# Shaping a minibinder against a Lactobacillaceae prophage protein

Target, a prophage protein from Lactobacillaceae: MYVKKKVEVNQLNFLVSEKVTSFTQTVDDTNYNVQTDGLGHKIIPAGTVYPTNDAKAIGVTYNEVDVTEGKQPVAVIQEGWLLGQHLPVAPSADAIKAMTTIHFKDIADLSTGTSGGQTGG

Starting minibinder, 90 residues: SNEDEVLRGVSEEDRRFILRAVSVIMEYLEEDESDRELIRWVLREISKDYGKRRAIRIILELGRFYYRENPSKRARRALRILKEVLREAQ

Co-folded model of the target and the binder:
């Protein structure tokens, strides 16, 4: 029954399964997806395409990380099944193509460039 | 026919995996190879601990349960694809 959970989607619900392969990388406050909270903390949300949301993408962050004090470790999912519509920032077509071992079950809904994105671009 | 009976002897962690995975299978029908790839992957994962025969039964019964609770043309097509993949795996 997933209809009731759509409102809760924006956090850790981007996983089809916890059965993922991840590895540790580093991030800091220069990351493109840094969000500043009301207390001035610099946060990189879970589900961030890493390191950038383009053809250089190698994975998706598993956990939220506070980078206010500088460089921090983060788990980056390299292989697994995800729901891209549930990520805080939608993965770009170039990022999807680059992350060959990440499977987005909702790929048709992410503007993969097979339906409309390529022609608009 | 109910989730508790179908999942008897399945760990709580595996129940969370199985229930979510089947829900995604039934809800996110793309009508491309990803539908079948996910079903095959889920079958392999369940089979590791519970055997292929039990895994097929679990997936099939939960897919049928989902359809009964959420009938739609899309859910019917998803169930058909699910049945096809499971039959091919036997």
């Amino acid at each position: 029954m997933y209809v009731k959970k759509k409102v809760e989607v924006n956090q850790l619900n981007f996983l089809v399964s916890e059965k993922v392969t991840s590895f540790t990388q580093t991030v800091d406050d220069t990351n493109y997806n840094v969000q500043t909270d009301g207390l001035g903390h610099k946060i990189i949300p879970a589900g961030t395409v890493y390191p950038t949301n383009d053809a250089k993408a190698i994975g998706v962050t598993y956990n939220e990380v506070d980078v206010t004090e500088g460089k921090q470790p983060v788990a980056v999912i390299q292989e697994g099944w995800l729901l891209g519509q549930h990520l805080p920032v939608a993965p770009s077509a170039d990022a999807i193509k680059a992350m060959t071992t990440i499977h987005f079950k909702d790929i048709a809904d992410l503007s993969t460039g097979t339906s409309g994105g390529q022609t608009g671009g | 026919s109910n989730e508790d009976e179908v999942l008897r002897g399945v760990s709580e962690e595996d129940r969370r995996f199985i229930l979510r995975a089947v829900s995604v299978i039934m809800e996110y029908l793309e009508e491309d190879e990803s539908d079948r790839e996910l079903i095959r992957w889920v079958l392999r994962e369940i089979s590791k601990d519970y055997g292929k025969r039990r895994a097929i039964r679990i997936i099939l019964e939960l897919g049928r349960f989902y359809y009964r609770e959420n009938p739609s043309k899309r859910a019917r097509r998803a169930l058909r694809i699910l049945k096809e993949v499971l039959r091919e795996a036997q």

The target site consists largely of loops. One stretch runs from Asn13 to Lys19, and another carries Lys105 and Asp106. Trp81 offers an aromatic surface from a strand, while Val16 and Leu83 add aliphatic surface.

The binder meets this site with helix 2 (Phe17, Arg20, Val24), a connecting loop (Tyr28, Glu30) and helix 3 (Asp35, Glu37, Leu38, Trp41, Glu45). Every structure and outcome here is a computed prediction, not a laboratory measurement. Each step alters the parent sequence, meaning the best design so far, and is compared with it.

## Helix 3 and the loop before it

Step 1, p.Ser34Asn, ranks better. The binder's Ser34, in helix 3, only grazes target Trp81 and Lys105, whereas asparagine forms a hydrogen bond to the backbone of target Phe104. The longer amide probably reaches a partner that the hydroxyl cannot. Asn34 joins the parent sequence.

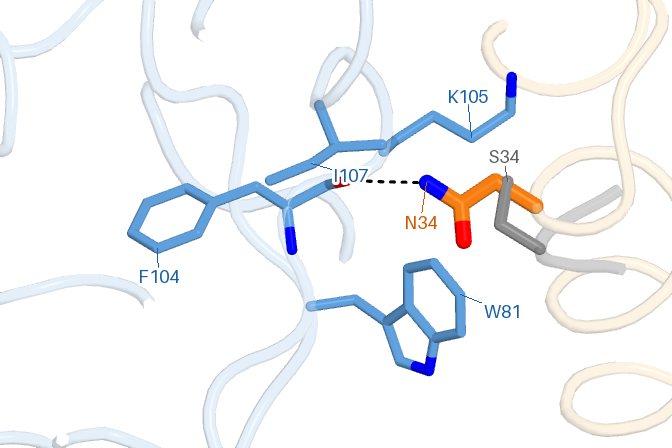
The p.Ser34Asn change, old side chain in gray and new in orange, with target Trp81, Phe104, Lys105 and Ile107 in blue. These views use one predicted model apiece and draw its polar contacts as dashes; the discussion ignores those that don't recur across predictions.

In step 2, p.Tyr28Ser/p.Trp41Val, predicted affinity falls sharply. The binder's loop residue Tyr28 lies against target Leu83 and Lys105 and hydrogen-bonds to His86, while its Trp41 covers target Ser17, Lys19 and Trp81. With both rings gone, the binder cannot be placed reliably. Lost packing surface is a likely cause, though the share of each change is unknown.

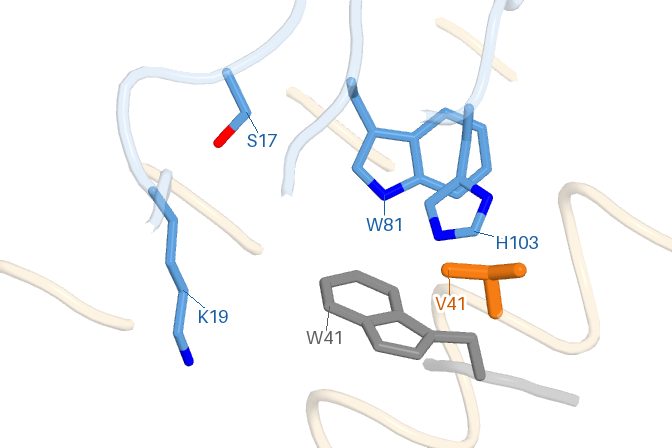
The p.Trp41Val change beside target Ser17, Lys19, Trp81 and His103.

## The contact faces of helices 2 and 3

Step 3, p.Phe17Ile, is predicted to weaken binding greatly. The binder's Phe17 rests on target Ser17 and Lys19, and the variant has no dependable bound arrangement. Isoleucine is also hydrophobic, so this position seems to need the reach or flat face of the ring.

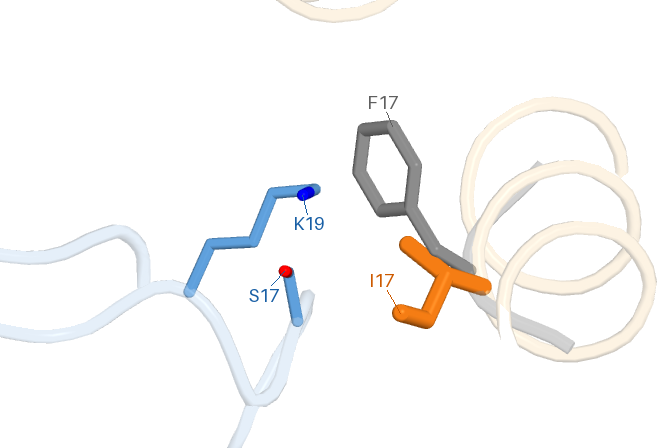
The p.Phe17Ile variant overlaid on the parent pose, with target Ser17 and Lys19.

Step 4, p.Leu38Ala, ranks far worse. Leu38 of binder helix 3 sits among target Val16, Trp81 and Lys105. With alanine, the docking becomes uncertain, presumably because a methyl group cannot fill the space between those side chains.

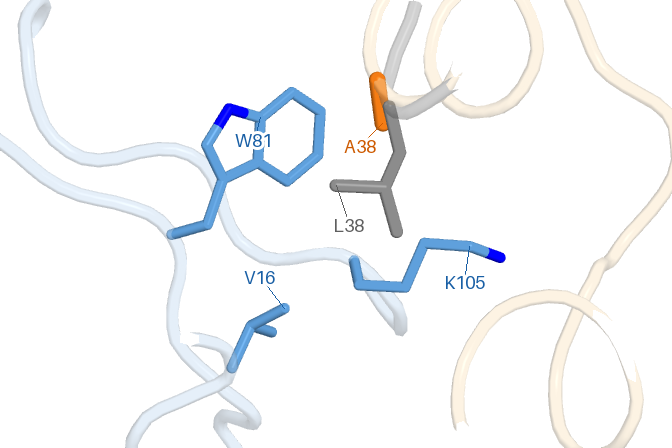
The p.Leu38Ala variant on the parent pose, with target Val16, Trp81 and Lys105.

Step 5, p.Arg20Gln/p.Glu30Ile, is predicted to destabilize the complex severely. The binder's Arg20 hydrogen-bonds to the backbone of target Asn13 and Leu15, and its Glu30 touches target Asp106 and Ala108, close to the like charge of Asp109. Removing that acid might seem helpful, yet no trustworthy pose emerges. Glutamine may be too short to replace arginine, but the pairing leaves the cause open.

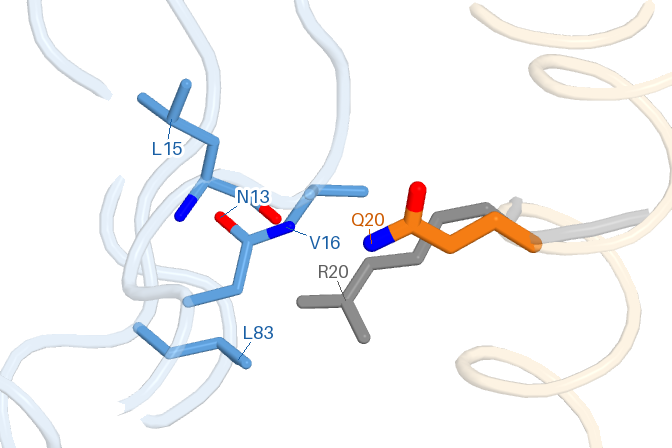
The p.Arg20Gln change on the parent pose, with target Asn13, Leu15, Val16 and Leu83.

With p.Phe17Met/p.Asp32Glu, step 6 is expected to give a much weaker binder. Binder Met17 keeps the contact with target Lys19 but loses Ser17. In the binder's loop, Asp32 brushes target Ile107 and Ala108, while Glu32 finds no lasting partner. The pose shifts, and binder Asn34 gains packing on target Trp81 and a hydrogen bond to the Lys105 backbone, evidently without making up the loss.

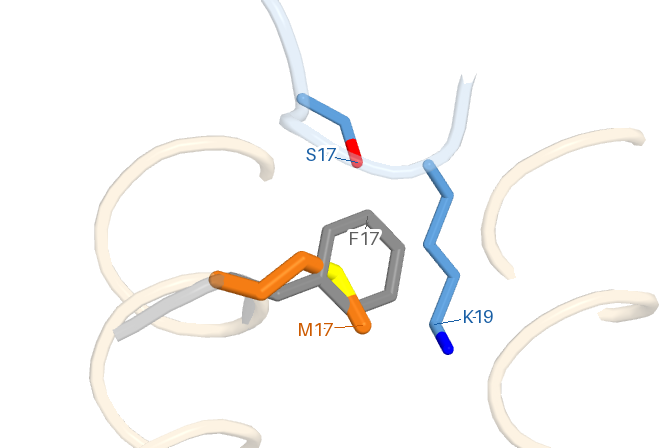
The p.Phe17Met change near target Ser17 and Lys19, with the parent binder overlaid on the new pose.

In step 7, p.Asp35Val, predicted affinity drops steeply. Asp35 of binder helix 3 forms a salt bridge with target Lys105, and the valine variant has no convincing placement. Several binder side chains crowd around this lysine, so removing its counter-charge probably leaves a partly buried positive group unsatisfied.

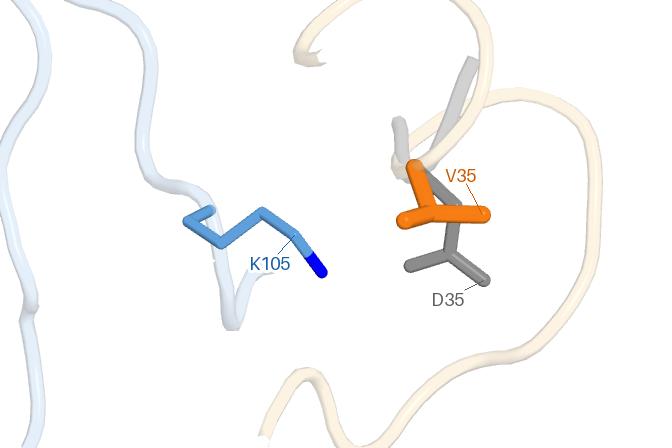
The p.Asp35Val variant on the parent pose, with target Lys105.

Step 8, p.Arg20His/p.Trp41Val, ranks much worse, and its binding mode is unresolved. Histidine lacks the reach that takes binder Arg20 to the target backbone, and valine offers far less surface than binder Trp41. Either loss could be responsible.

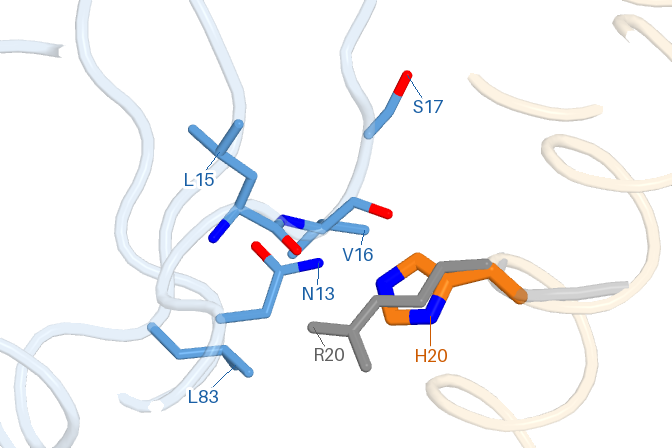
The p.Arg20His change on the parent pose, with target Asn13, Leu15, Val16, Ser17 and Leu83.

Step 9, p.Phe17Met/p.Glu37Gln, is predicted to weaken binding substantially. Binder Gln37 lies against target Trp81 just as the glutamate does, while binder Met17 again touches target Lys19 but misses Ser17. Together with steps 3 and 6, this points toward the missing ring, although the lost charge at position 37 may contribute.

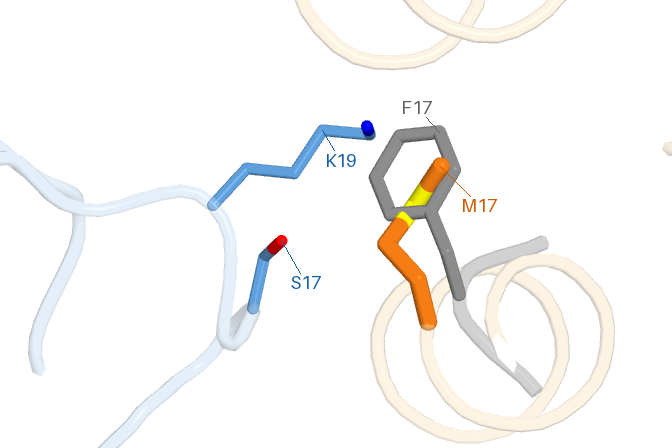
The p.Phe17Met change beside target Ser17 and Lys19.

For step 10, p.Arg20Leu/p.Glu30Met, the prediction is a far less stable complex. Both binder positions trade charge for hydrophobic surface, and no reliable pose results. A leucine side chain cannot hydrogen-bond to target Asn13 or Leu15, which is a plausible explanation, though the change beside target Asp109 again confounds it.

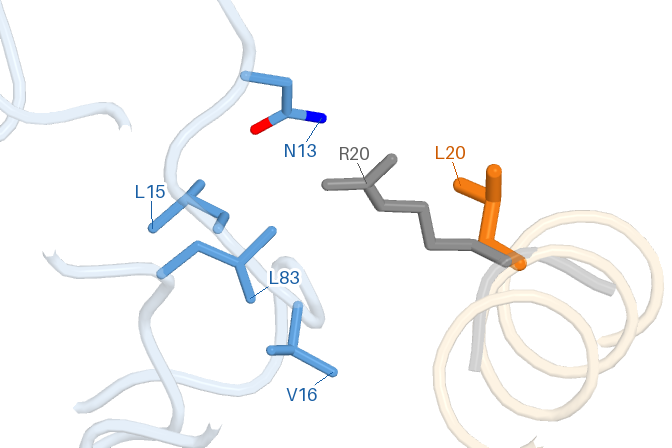
The p.Arg20Leu change on the parent pose, with target Asn13, Leu15, Val16 and Leu83.

Step 11, p.Leu38Gln, is expected to produce a far weaker binder. Glutamine roughly matches leucine in size, but it would put a polar amide against target Val16 and Trp81, and the binder's position becomes doubtful. Read alongside the alanine variant, this suggests that position 38 needs both bulk and nonpolar character.

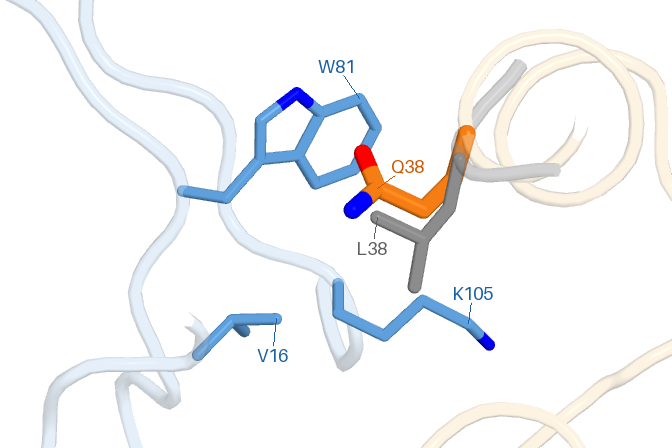
The p.Leu38Gln variant on the parent pose, with target Val16, Trp81 and Lys105.

## The connecting loop and helix 2

Step 12, p.Tyr28Asp, ranks far worse. Binder Asp28 keeps the backbone hydrogen bond to target Lys105, but loses the ring's packing on target Leu83 and Lys105 and its bond to His86. Neighboring contacts rearrange: binder Val24 and Asn34 gain packing, while Glu30 and Leu38 lose some. A short, charged side chain appears to be a poor cover for this nonpolar patch.

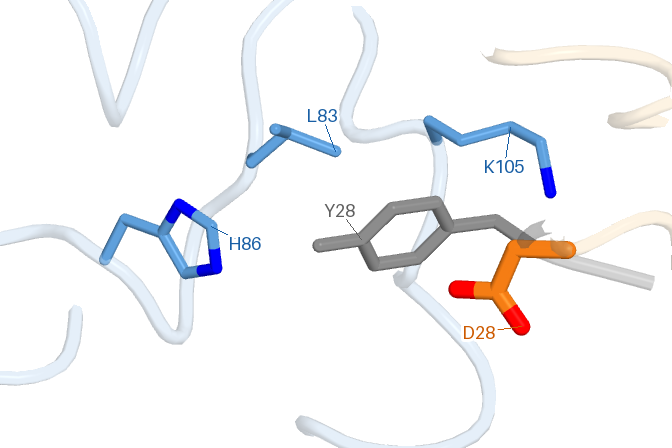
The p.Tyr28Asp change with target Leu83, His86 and Lys105.

In step 13, p.Leu29Gly, predicted affinity rises. This binder loop position only skims target Lys105 before and after, so the contacts do not explain the gain. Glycine may let the loop turn with less strain. Gly29 is carried forward with Asn34.

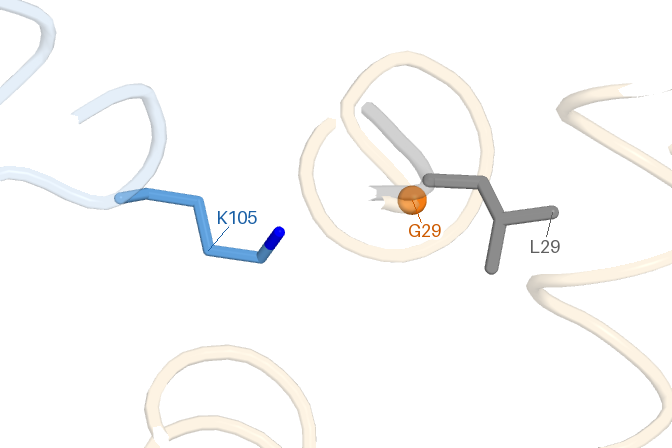
The p.Leu29Gly change near target Lys105.

Step 14, p.Arg20Tyr, is predicted to destabilize the complex greatly. The parent's Arg20 bonds to the backbone of target Asn13 and Leu15, and replacing it alone is enough to leave the docking unsettled. A rigid phenol probably cannot imitate a flexible chain tipped with several hydrogen-bond donors. The same need for reach and donors would fit the glutamine, histidine and leucine variants.

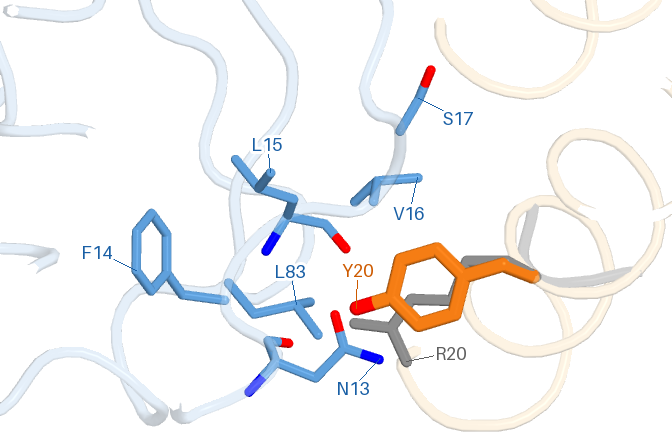
The p.Arg20Tyr variant on the parent pose, with target Asn13 through Ser17 and Leu83.

Step 15, p.Ser23Glu, leaves predicted affinity essentially unchanged. Neither side chain at this position in binder helix 2 makes persistent contact with the target. Binder Leu38 loses its contact with target Val16 at no evident cost, and the parent sequence stays as it is.

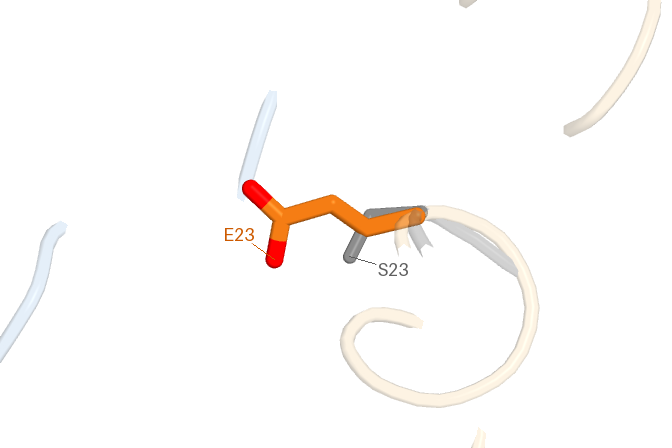
The p.Ser23Glu change, with the parent binder overlaid on the new pose and no target residue near enough to draw.

## In and around helix 3

Step 16, p.Ile39Val/p.Phe65Ile, is predicted to strengthen binding. These positions, in binder helices 3 and 4, do not engage the target steadily in either form. Elsewhere, binder Tyr28 gains packing on target Lys105 but loses its bond to His86, and binder Leu38 loses contact with target Val16. These shifts give no clear explanation. The smaller side chains may adjust how the helices fit together, but neither can be credited alone, and both enter the parent sequence.

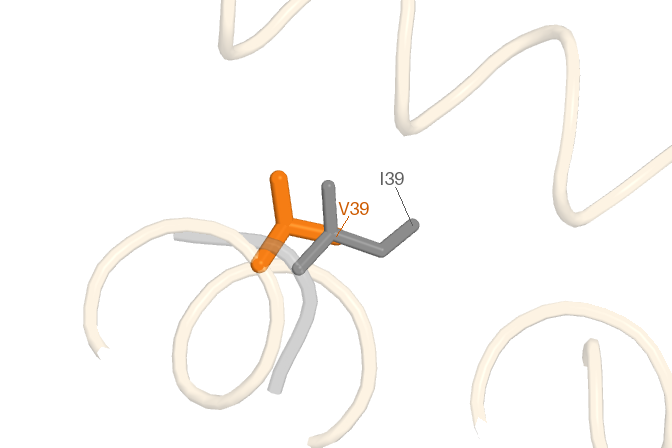
The p.Ile39Val change, with no target residue near enough to draw.

Step 17, p.Asn34Phe/p.Leu38Phe, ranks much worse. Binder Phe34 spreads over target Trp81, His103, Phe104, Lys105 and Ile107, but gives up the asparagine's hydrogen bonds to the Phe104 and Lys105 backbone. Binder Phe38 and Arg20 both gain contact with target Val16. Meanwhile, binder Glu37 loses target Trp81, and binder Trp41 loses target Ser17. The added bulk may displace helix 3, and broader packing apparently does not repay what is lost.

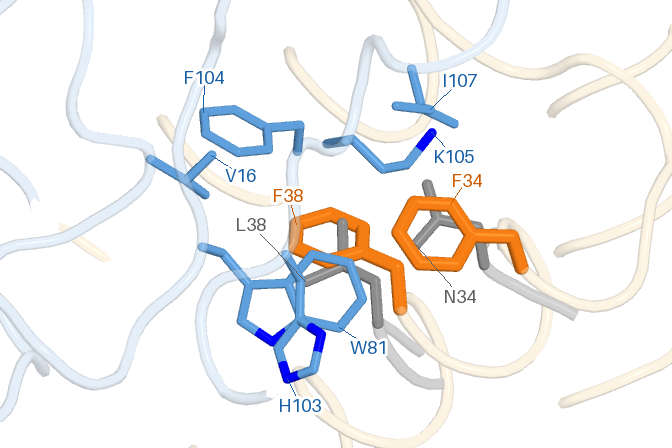
The p.Asn34Phe/p.Leu38Phe changes with target Val16, Trp81, His103, Phe104, Lys105 and Ile107.

## The interface as a whole

The best design comes from step 16 and carries p.Leu29Gly/p.Ser34Asn/p.Ile39Val/p.Phe65Ile. It ranks far better than the starting design, and its interface is predicted with confidence.

Final sequence: SNEDEVLRGVSEEDRRFILRAVSVIMEYGEEDENDRELVRWVLREISKDYGKRRAIRIILELGRIYYRENPSKRARRALRILKEVLREAQ

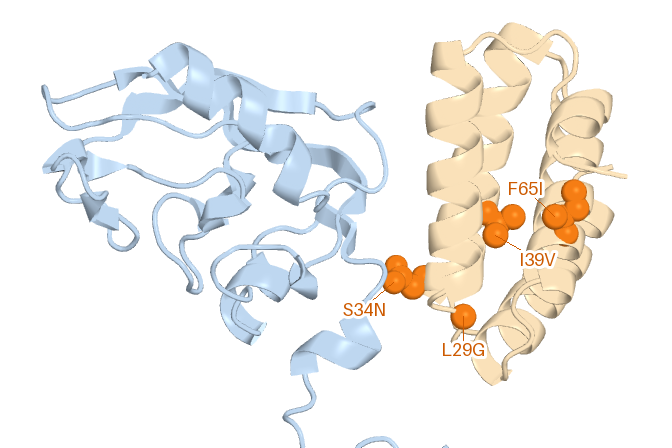
The final complex, target in pale blue and binder in pale orange, with side chains that differ from the start as orange spheres.

The predictions favor a binder that surrounds target Lys105. The binder's Val24, Tyr28 and Leu38 pack around it, Asp35 supplies the opposite charge, and the small amide of Asn34 bonds to the target backbone at Phe104 and Lys105. Position 28 does best with its aromatic ring, and position 38 with a medium-sized nonpolar side chain.

Along the target's Asn13 to Lys19 stretch, the favored binder residues are a flat phenylalanine at 17 and an arginine at 20 that reaches the backbone. Binder Trp41 links this stretch to target Trp81, though its importance is inferred only from paired changes. In the final model, binder Glu45 and Arg74 add salt bridges to target Lys19 and Asp109, respectively, but neither is tested directly.

The predictions argue against removing the interface rings, replacing Arg20, neutralizing Asp35, making position 38 small or polar, or placing phenylalanines at both 34 and 38. They favor keeping these binder anchors, offering hydrogen bonds to exposed target backbone, and exploring smaller side chains at positions with little target contact, such as 29, 39 and 65.